# Nanobody replacements against a Roseivirga DinB-like protein

The target was a DinB-like domain-containing protein from an unclassified Roseivirga.

Target sequence: MKKLVVLMMTALTMISPVEKETLSKKERKFATKYLESSMKDIFKSIKNLTPEQWNYQASPDSWSVAGACEHLLIAEQAIHQNITQNIIKNEKFRVIVPEATRVSDQTVIDIISDRSPAKRVKTAPPFEPKGLVKSPEDFIAKFKAARQINIDFTKSSQDDLKAYYFDSPAGKISAYQWIILLSAHAQRHHKQMKEVMENQGFPAQ

Starting nanobody, numbered sequentially rather than by an antibody scheme: QVQLVESGGGLVQAGGSLRLSCAASGSTLSNYIVGWYRQAPGKQRELVAAIGSSGYASYADSVKGRFTLSRDNAKNTVYLQMNSLKPEDTAVYYCNVFASGDYWGQGTQVTVSS

The predicted pose of the binder on its target:
């Protein structure tokens, strides 16, 4: 009787599996292609900027291309850390969100990438640029590394990324949708960079 | 204020191995991407490998399969294991952390003789 009870208790502790809902091939492909394209689109826009163009500000209160790029690098690193070390590590974020109330992937993209004046939000101080990224080449190297880490995570993670939810500017969204947010956020700031480059005061090459 | 100190460089024959260390003080590395860069004489500095807070790492094509990046958060240290070294791996190797500032170590020389 004691041996059977010990075996049953041991078996119970060893077979407490949580049912996992890993990303599908389609979800991995969509997210990784979007991560790649949003990055490459920025690199194409910035790679040939002169130092004067890189640091140009349309006004004292607005970011240069350099500032927007630095913000993206800060955010890429912080969001990766939050997904992998916080959101999916805490059972308090593993919640049932009724399908009728779930934010769609397209809604996340639309909300986060919207650069219209009514949707502009002041950046929190830890995410503000400090003039630390000195050139397009420096940014490209650092951001490529940071983005590739997120691409590789998205391709190979066996974590239950669709079961964990965390608050975002697009509402309470899944850890998978936080990966989608990385790309939409890069598009948002790419639009901001284009606004700077289209400013009449933008230096000639 | 973060300080980074690289170690483990030196002279090695082609085909040999070295293990570089990047030890940090002043802040924990656990929350940040740690990158290894190298600069050969007359060339631009290039990214070699980077490791995220998750432990996921990425590698330049020229080192993939030969170099392995790992982190020991208890020692606040990142390691670059370099195997099957080639003369073209000869460079000064730098570690980098982008945190509250852009921090670089002083570098460690790796020389691979043919």
């Amino acid at each position: 009787m004691k041996k059977l009870v010990v075996l049953m208790m041991t078996a119970l502790t060893m077979i407490s599996p949580v049912e996992k809902e890993t990303l599908s091939k389609k979800e991995r492909k969509f997210a990784t292609k979007y991560l790649e394209s949003s990055m490459k689109d920025i690199f194409k826009s910035i790679k040939n900027l002169t130092p004067e163009q890189w640091n140009y500000q349309a006004s004292p209160d607005s970011w240069s291309v350099a500032g927007a790029c630095e913000h993206l690098l800060i955010a890429e690193q912080a969001i990766h850390q939050n997904i992998t070390q916080n959101i999916i590590k805490n059972e308090k974020f593993r919640v049932i969100v009724p399908e009728a109330t779930r934010v769609s992937d397209q809604t996340v993209i639309d909300i986060i990438s919207d650069r219209s004046p009514a949707k502009r939000v002041k950046t929190a101080p830890p995410f503000e640029p400090k003039g630390l990224v000195k050139s397009p080449e420096d940014f490209i190297a650092k951001f490529k590394a940071a983005r590739q880490i997120n691409i590789d995570f998205t391709k190979s993670s066996q974590d239950d990324l669709k079961a964990y939810y965390f608050d975002s500017p697009a509402g309470k969204i899944s850890a998978y949708q936080w990966i989608i947010l990385l790309s939409a956020h890069a598009q948002r700031h790419h639009k901001q960079m284009k606004e700077v480059m289209e400013n009449q005061g933008f230096p000639a090459q | 204020q973060v300080q980074l100190v690289e170690s483990g460089g030196g002279l090695v024959q082609a085909g040999g191995s070295l293990r570089l260390s990047c030890a940090a003080s002043g802040s924990t590395l656990s929350n940040y991407i740690v990158g290894w860069y190298r600069q050969a004489p007359g060339k631009q500095r290039e990214l070699v490998a980077a490791i995220g807070s998750s432990g996921y790492a990425s590698y330049a094509d020229s080192v993939k399969g030969r170099f392995t990046l790992s982190r020991d958060n208890a020692k606040n240290t990142v390691y670059l294991q370099m195997n099957s070294l080639k003369p073209e791996d000869t460079a000064v190797y730098y570690c980098n952390v982008f945190a509250s500032g852009d921090y670089w170590g002083q570098g460690t020389q790796v020389t691979v003789s043919s």

All structures and binding effects described here were computed, and none was measured.

## Trial 1

The starting binder received p.Tyr32Phe in CDR1 and p.Ser53Lys in CDR2. Tyr32 had rested against target Gln77, and Ser53 against target Gln81. The pair was predicted to be highly deleterious and was dropped. No reliable binding arrangement emerged, so contacts could not explain the loss.

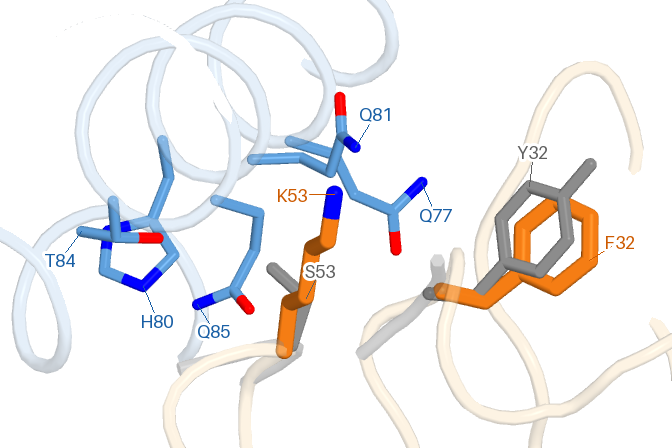
Replacements p.Tyr32Phe and p.Ser53Lys overlaid on the earlier pose near target Gln77 and Gln81, with old side chains gray, new ones orange and target residues blue. In every panel, a dashed line is a polar contact in that particular model; a bond that most other predictions lack is treated as absent in the text.

## Trial 2

This trial combined p.Ile33Thr in CDR1 with p.Gly52Ser and p.Ser54Gly in CDR2. Ile33 had contacted target Gln77, Ala146 and Ile149, Gly52 had grazed Ile149, and Ser54 had hydrogen-bonded to target His80 and touched Thr84.

The variant was a poorer predicted binder than the start. Thr33 kept only a backbone hydrogen bond to target Gln77, while Ser52 took over bonding to His80. Lost nonpolar packing may have contributed, although no replacement was isolated.

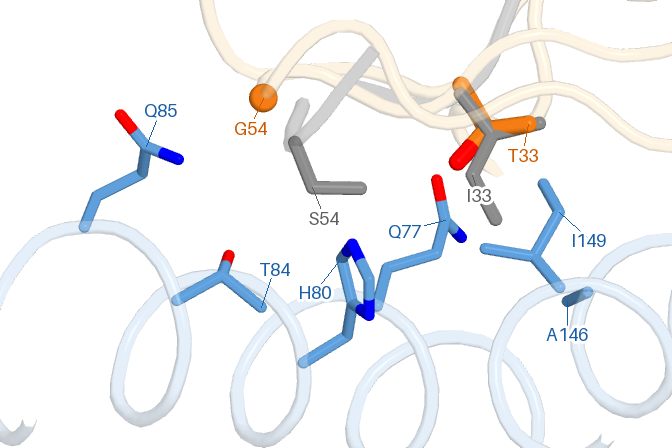
Replacements p.Ile33Thr and p.Ser54Gly with target Gln77, His80, Ala146 and Ile149.

## Trial 3

On its own, p.Ser54Leu changed the serine bonded to target His80. The predicted effect was strongly negative, and the start remained the running best. Leu54 lay against target Thr84 and Phe153, binder Ser53 bonded to His80 instead, and several contacts elsewhere disappeared. The site probably suited a small hydroxyl group better than a bulky hydrocarbon.

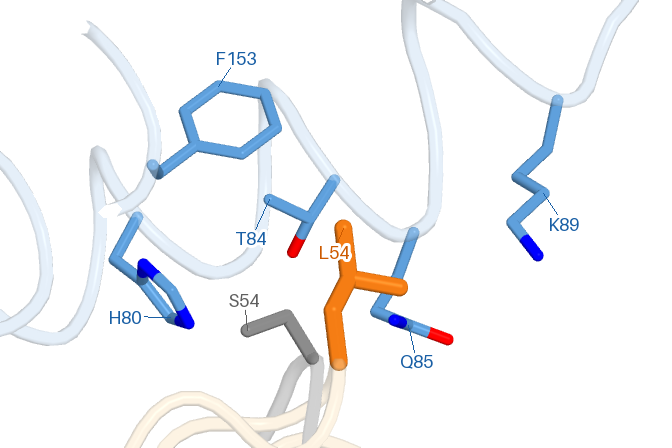
Replacement p.Ser54Leu beside target His80, Thr84 and Phe153.

## Trial 4

Next came p.Ser58Asn in CDR2 and p.Gly101Gln in CDR3. Ser58 had contacted target Gln148, while Gly101 had only brushed target Leu132. Together they were predicted to be very harmful and were discarded. The complex could not be modelled with confidence, leaving the cause open.

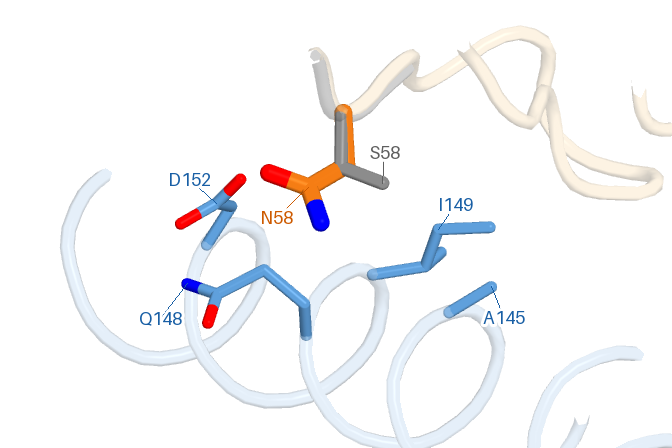
Replacement p.Ser58Asn overlaid on the earlier pose near target Ala145 and Gln148.

## Trial 5

The single replacement p.Ser58Tyr changed the same serine beside target Gln148. It was predicted to be beneficial, and the variant became the running best.

Tyr58 covered target Ala145 as well as Gln148, and binder Tyr56 gained a hydrogen bond to target Ser156. The broad ring plausibly fitted the flat helix surface around the small alanine, outweighing contacts lost by binder Tyr32, Ile33 and Leu47.

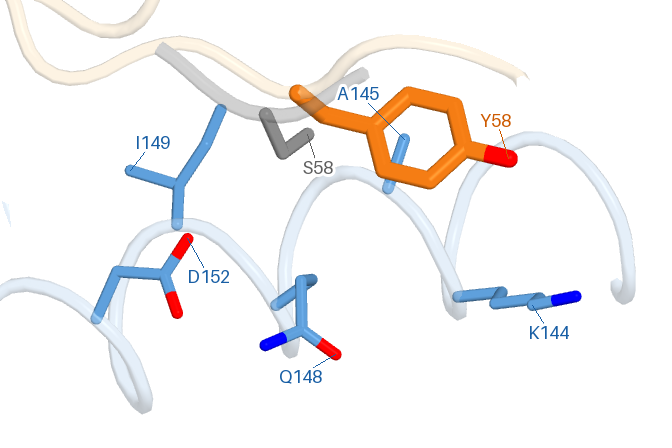
Replacement p.Ser58Tyr with target Ala145, Gln148 and Ile149.

## Trial 6

Here p.Ala50Phe in CDR2 accompanied p.Ser100Ala and p.Gly101Ala in CDR3. Ala50 had lightly touched target Ala145 and Ile149, and the other two had skimmed target Leu132.

The result was a much poorer predicted binder and was set aside. It docked differently, with Phe50 against target Asn82, Asn86 and Phe166. The original interface may have lacked room for that ring, though the alanines could also have mattered.

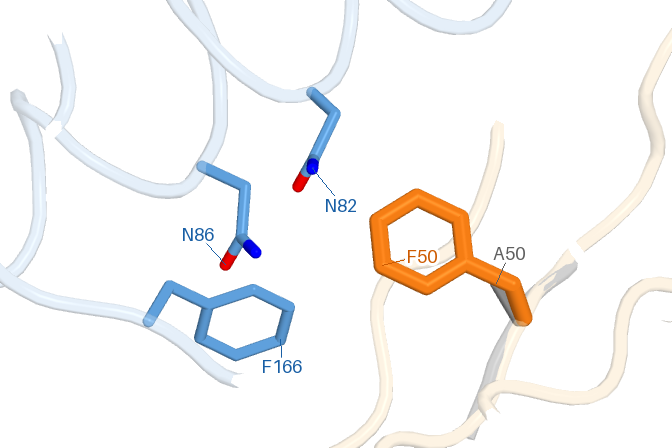
Replacement p.Ala50Phe near target Asn82, Asn86 and Phe166, with the old binder overlaid on the new pose.

## Trial 7

The replacements were p.Asn31Asp and p.Ile33Leu in CDR1, plus p.Ser53Ala. Asn31 had hydrogen-bonded to target Gln81, which Ser53 also touched, and Ile33 had contacted target Gln77 and Ala146.

Their predicted effect was negative, so the running best stood. Asp31 lost the hydrogen bond, whereas Leu33 reached target Ile149 and Ala53 formed a backbone hydrogen bond with target Gln85. The lost bond or the new charge may have outweighed those gains.

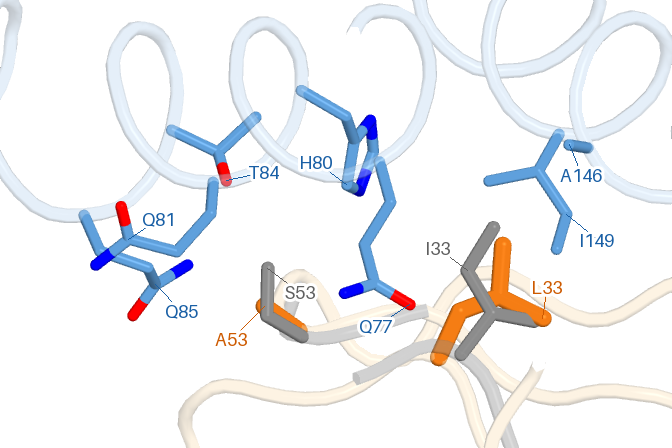
Replacements p.Ile33Leu and p.Ser53Ala among target Gln77, Gln81, Gln85 and Ile149.

## Trial 8

In CDR2, p.Tyr56Asn changed a residue that had lain against target Asp152 and Phe153 and hydrogen-bonded to Ser156. It was predicted to be harmful and was not kept. Of those partners, Asn56 retained only Phe153, suggesting that a short polar side chain covered this partly hydrophobic patch poorly.

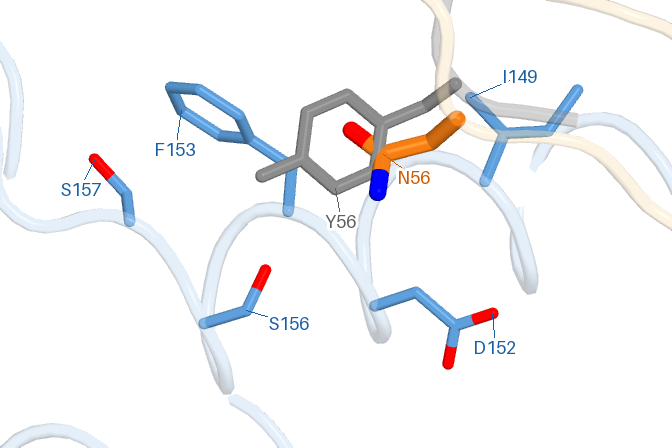
Replacement p.Tyr56Asn facing target Asp152, Phe153 and Ser156.

## Trial 9

This trial paired p.Ile33His with p.Ser53Asn. Ile33 had sat against target Gln77 and Ala146, and Ser53 against target Gln81. A poorer predicted binder resulted, leaving the running best unchanged.

Both new residues kept those contacts and Asn53 added target Gln85, but binder Asn31 lost its hydrogen bond to target Gln81. That loss, or the cost of burying a polar histidine, might have been responsible.

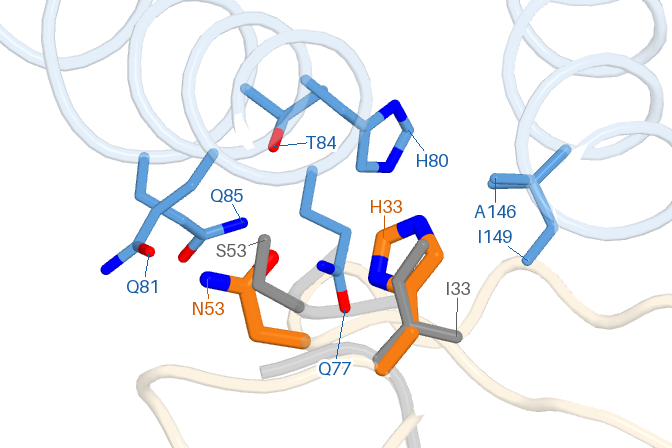
Replacements p.Ile33His and p.Ser53Asn with target Gln77, Gln81, Gln85 and Ala146.

## Trial 10

With p.Tyr58Asn, an amide replaced the ring lying on target Ala145 and Gln148. This was predicted to be strongly deleterious, and tyrosine stayed. Asn58 touched Gln148 and hydrogen-bonded to the Ala145 backbone, but the binder shifted and its Phe98 left target Leu73. The new bond apparently could not substitute for the ring's packing.

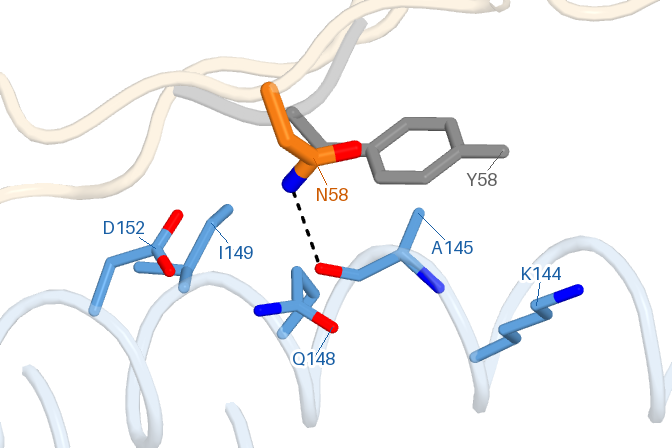
Replacement p.Tyr58Asn beside target Ala145 and Gln148.

## Trial 11

The running best received p.Tyr56Thr, p.Tyr58Asn and p.Ser100Phe. Tyr56 had engaged target Asp152, Phe153 and Ser156, Tyr58 had covered target Ala145 and Gln148, and Ser100 had grazed target Leu132.

The combination was predicted to be very harmful and was dropped. It gave no dependable pose to inspect, but the previous trial suggested that p.Tyr58Asn could account for much of the loss.

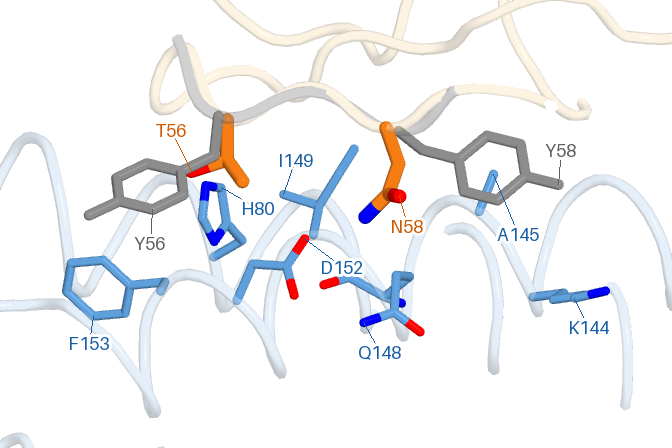
Replacements p.Tyr56Thr and p.Tyr58Asn overlaid on the earlier pose near target Ala145, Gln148, Asp152 and Phe153.

## Trial 12

A longer amide, introduced by p.Tyr58Gln, replaced the ring over target Ala145 and Gln148. The variant was a far poorer predicted binder than the running best. Gln58 kept Gln148 and hydrogen-bonded to target Asp152 but lost Ala145. Again, broad packing seemed to matter more here than an added polar bond.

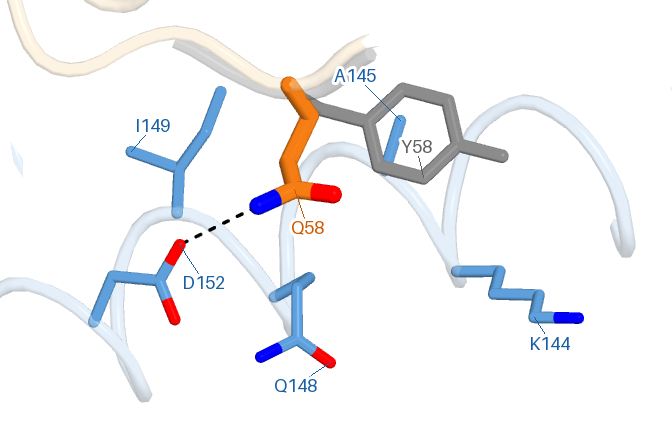
Replacement p.Tyr58Gln with target Ala145, Gln148 and Asp152.

## Trial 13

Each CDR changed, through p.Asn31His, p.Tyr56Ile and p.Phe98Leu. Asn31 had bonded to target Gln81, Tyr56 had met target Asp152, Phe153 and Ser156, and Phe98 had contacted target Leu73, Lys142 and Ala145.

The predicted effect was positive, and all three were carried forward. His31 kept the hydrogen bond, Ile56 nestled against target Ile149, Asp152 and Phe153, and Leu98 retained only Lys142. Binder Tyr32, Tyr37 and Ser53 also gained contacts. Isoleucine may have matched the hydrophobic patch well, but its contribution was not isolated.

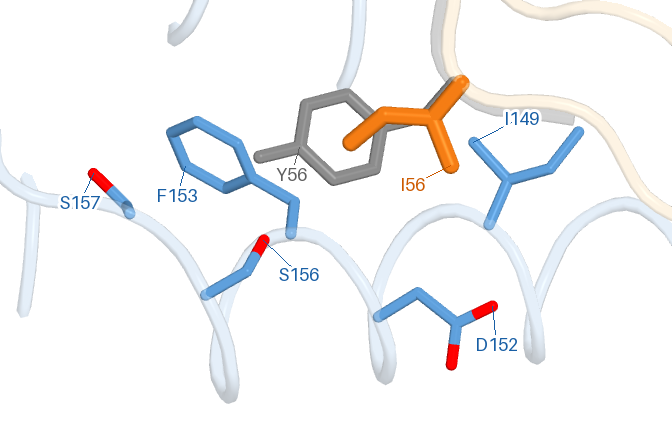
Replacement p.Tyr56Ile facing target Ile149, Asp152 and Phe153.

## Trial 14

This variant carried p.Tyr32Asn in CDR1 and p.Asp102Val in CDR3. Tyr32 had leaned on target Gln77, and Asp102 had formed a salt bridge with target Lys134. Predicted to be highly deleterious, the pair was discarded. No trustworthy pose was found, so lost ring packing and lost charge pairing remained only possible causes.

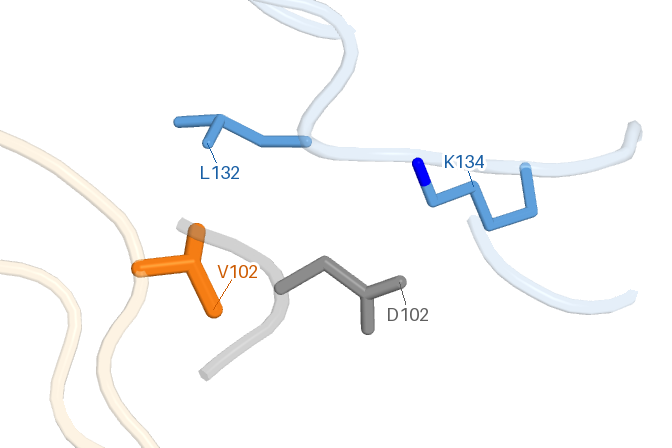
Replacement p.Asp102Val overlaid on the earlier pose near target Leu132 and Lys134.

## Trial 15

The reversion p.His31Asn changed the histidine bonded to target Gln81. It was predicted to be roughly neutral, and the running best kept His31. Asn31 only brushed target Gln77 and Gln81, implying that the hydrogen bond mattered little in this background.

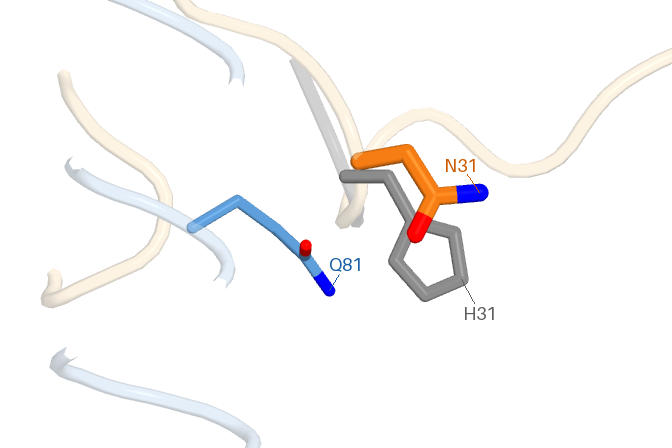
Replacement p.His31Asn beside target Gln81.

## Trial 16

Here p.His31Asn was combined with p.Ser100Gly. His31 had bonded to target Gln81, and Ser100 had scarcely reached target Leu132. The pair was predicted to be helpful and entered the running best.

Both new residues made only faint contact. However, binder Ala99 gained packing and a backbone hydrogen bond with target Gln77, while binder Asp102 traded its salt bridge for contact with target Leu132. Since the reversion alone was neutral, glycine probably supplied the gain, perhaps by letting CDR3 bend closer to the target.

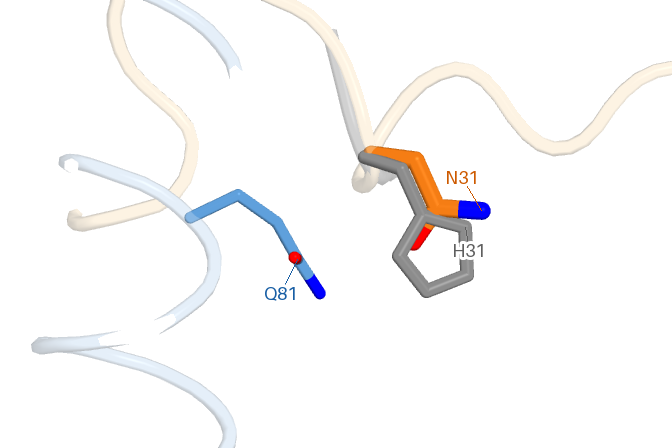
Replacement p.His31Asn shown with target Gln81.

## The overall best design

Trial 16 gave the overall best, a far better predicted binder than the start, with a confidently modelled interface. It carried p.Tyr56Ile, p.Ser58Tyr, p.Phe98Leu and p.Ser100Gly.

Final sequence: QVQLVESGGGLVQAGGSLRLSCAASGSTLSNYIVGWYRQAPGKQRELVAAIGSSGIAYYADSVKGRFTLSRDNAKNTVYLQMNSLKPEDTAVYYCNVLAGGDYWGQGTQVTVSS

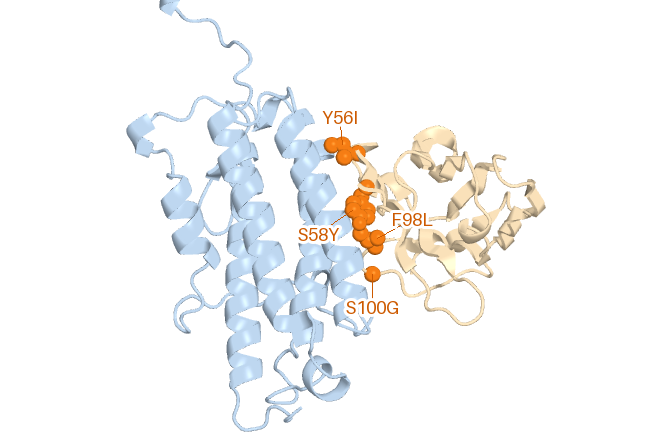
The whole final complex, with the target pale blue, the binder pale orange and side chains that differ from the start as orange spheres.

## What the predictions favored

On this mostly helical site, the clearest preference was for tyrosine at binder position 58, spread across target Ala145, Gln148 and Ile149. The predictions also favored a substantial nonpolar surface at binder position 56, against target Phe153, and a small serine at position 54, bonded to target His80.

Binder Tyr32, Ile33 and Ala99 gathered around target Gln77, binder Ser53 met target Gln81 and Gln85, and binder Tyr37 and Leu98 contacted target Lys142. Glycine at binder position 100 appeared to help indirectly. Keeping Tyr32, Ile33, Ser53 and Asp102 in the binder was supported only by combined replacements.

The predictions argued against amides at binder position 58, asparagine at 56, leucine at 54 and, less certainly, a large ring at 50. At position 58 especially, they disfavored giving up broad packing for a new hydrogen bond.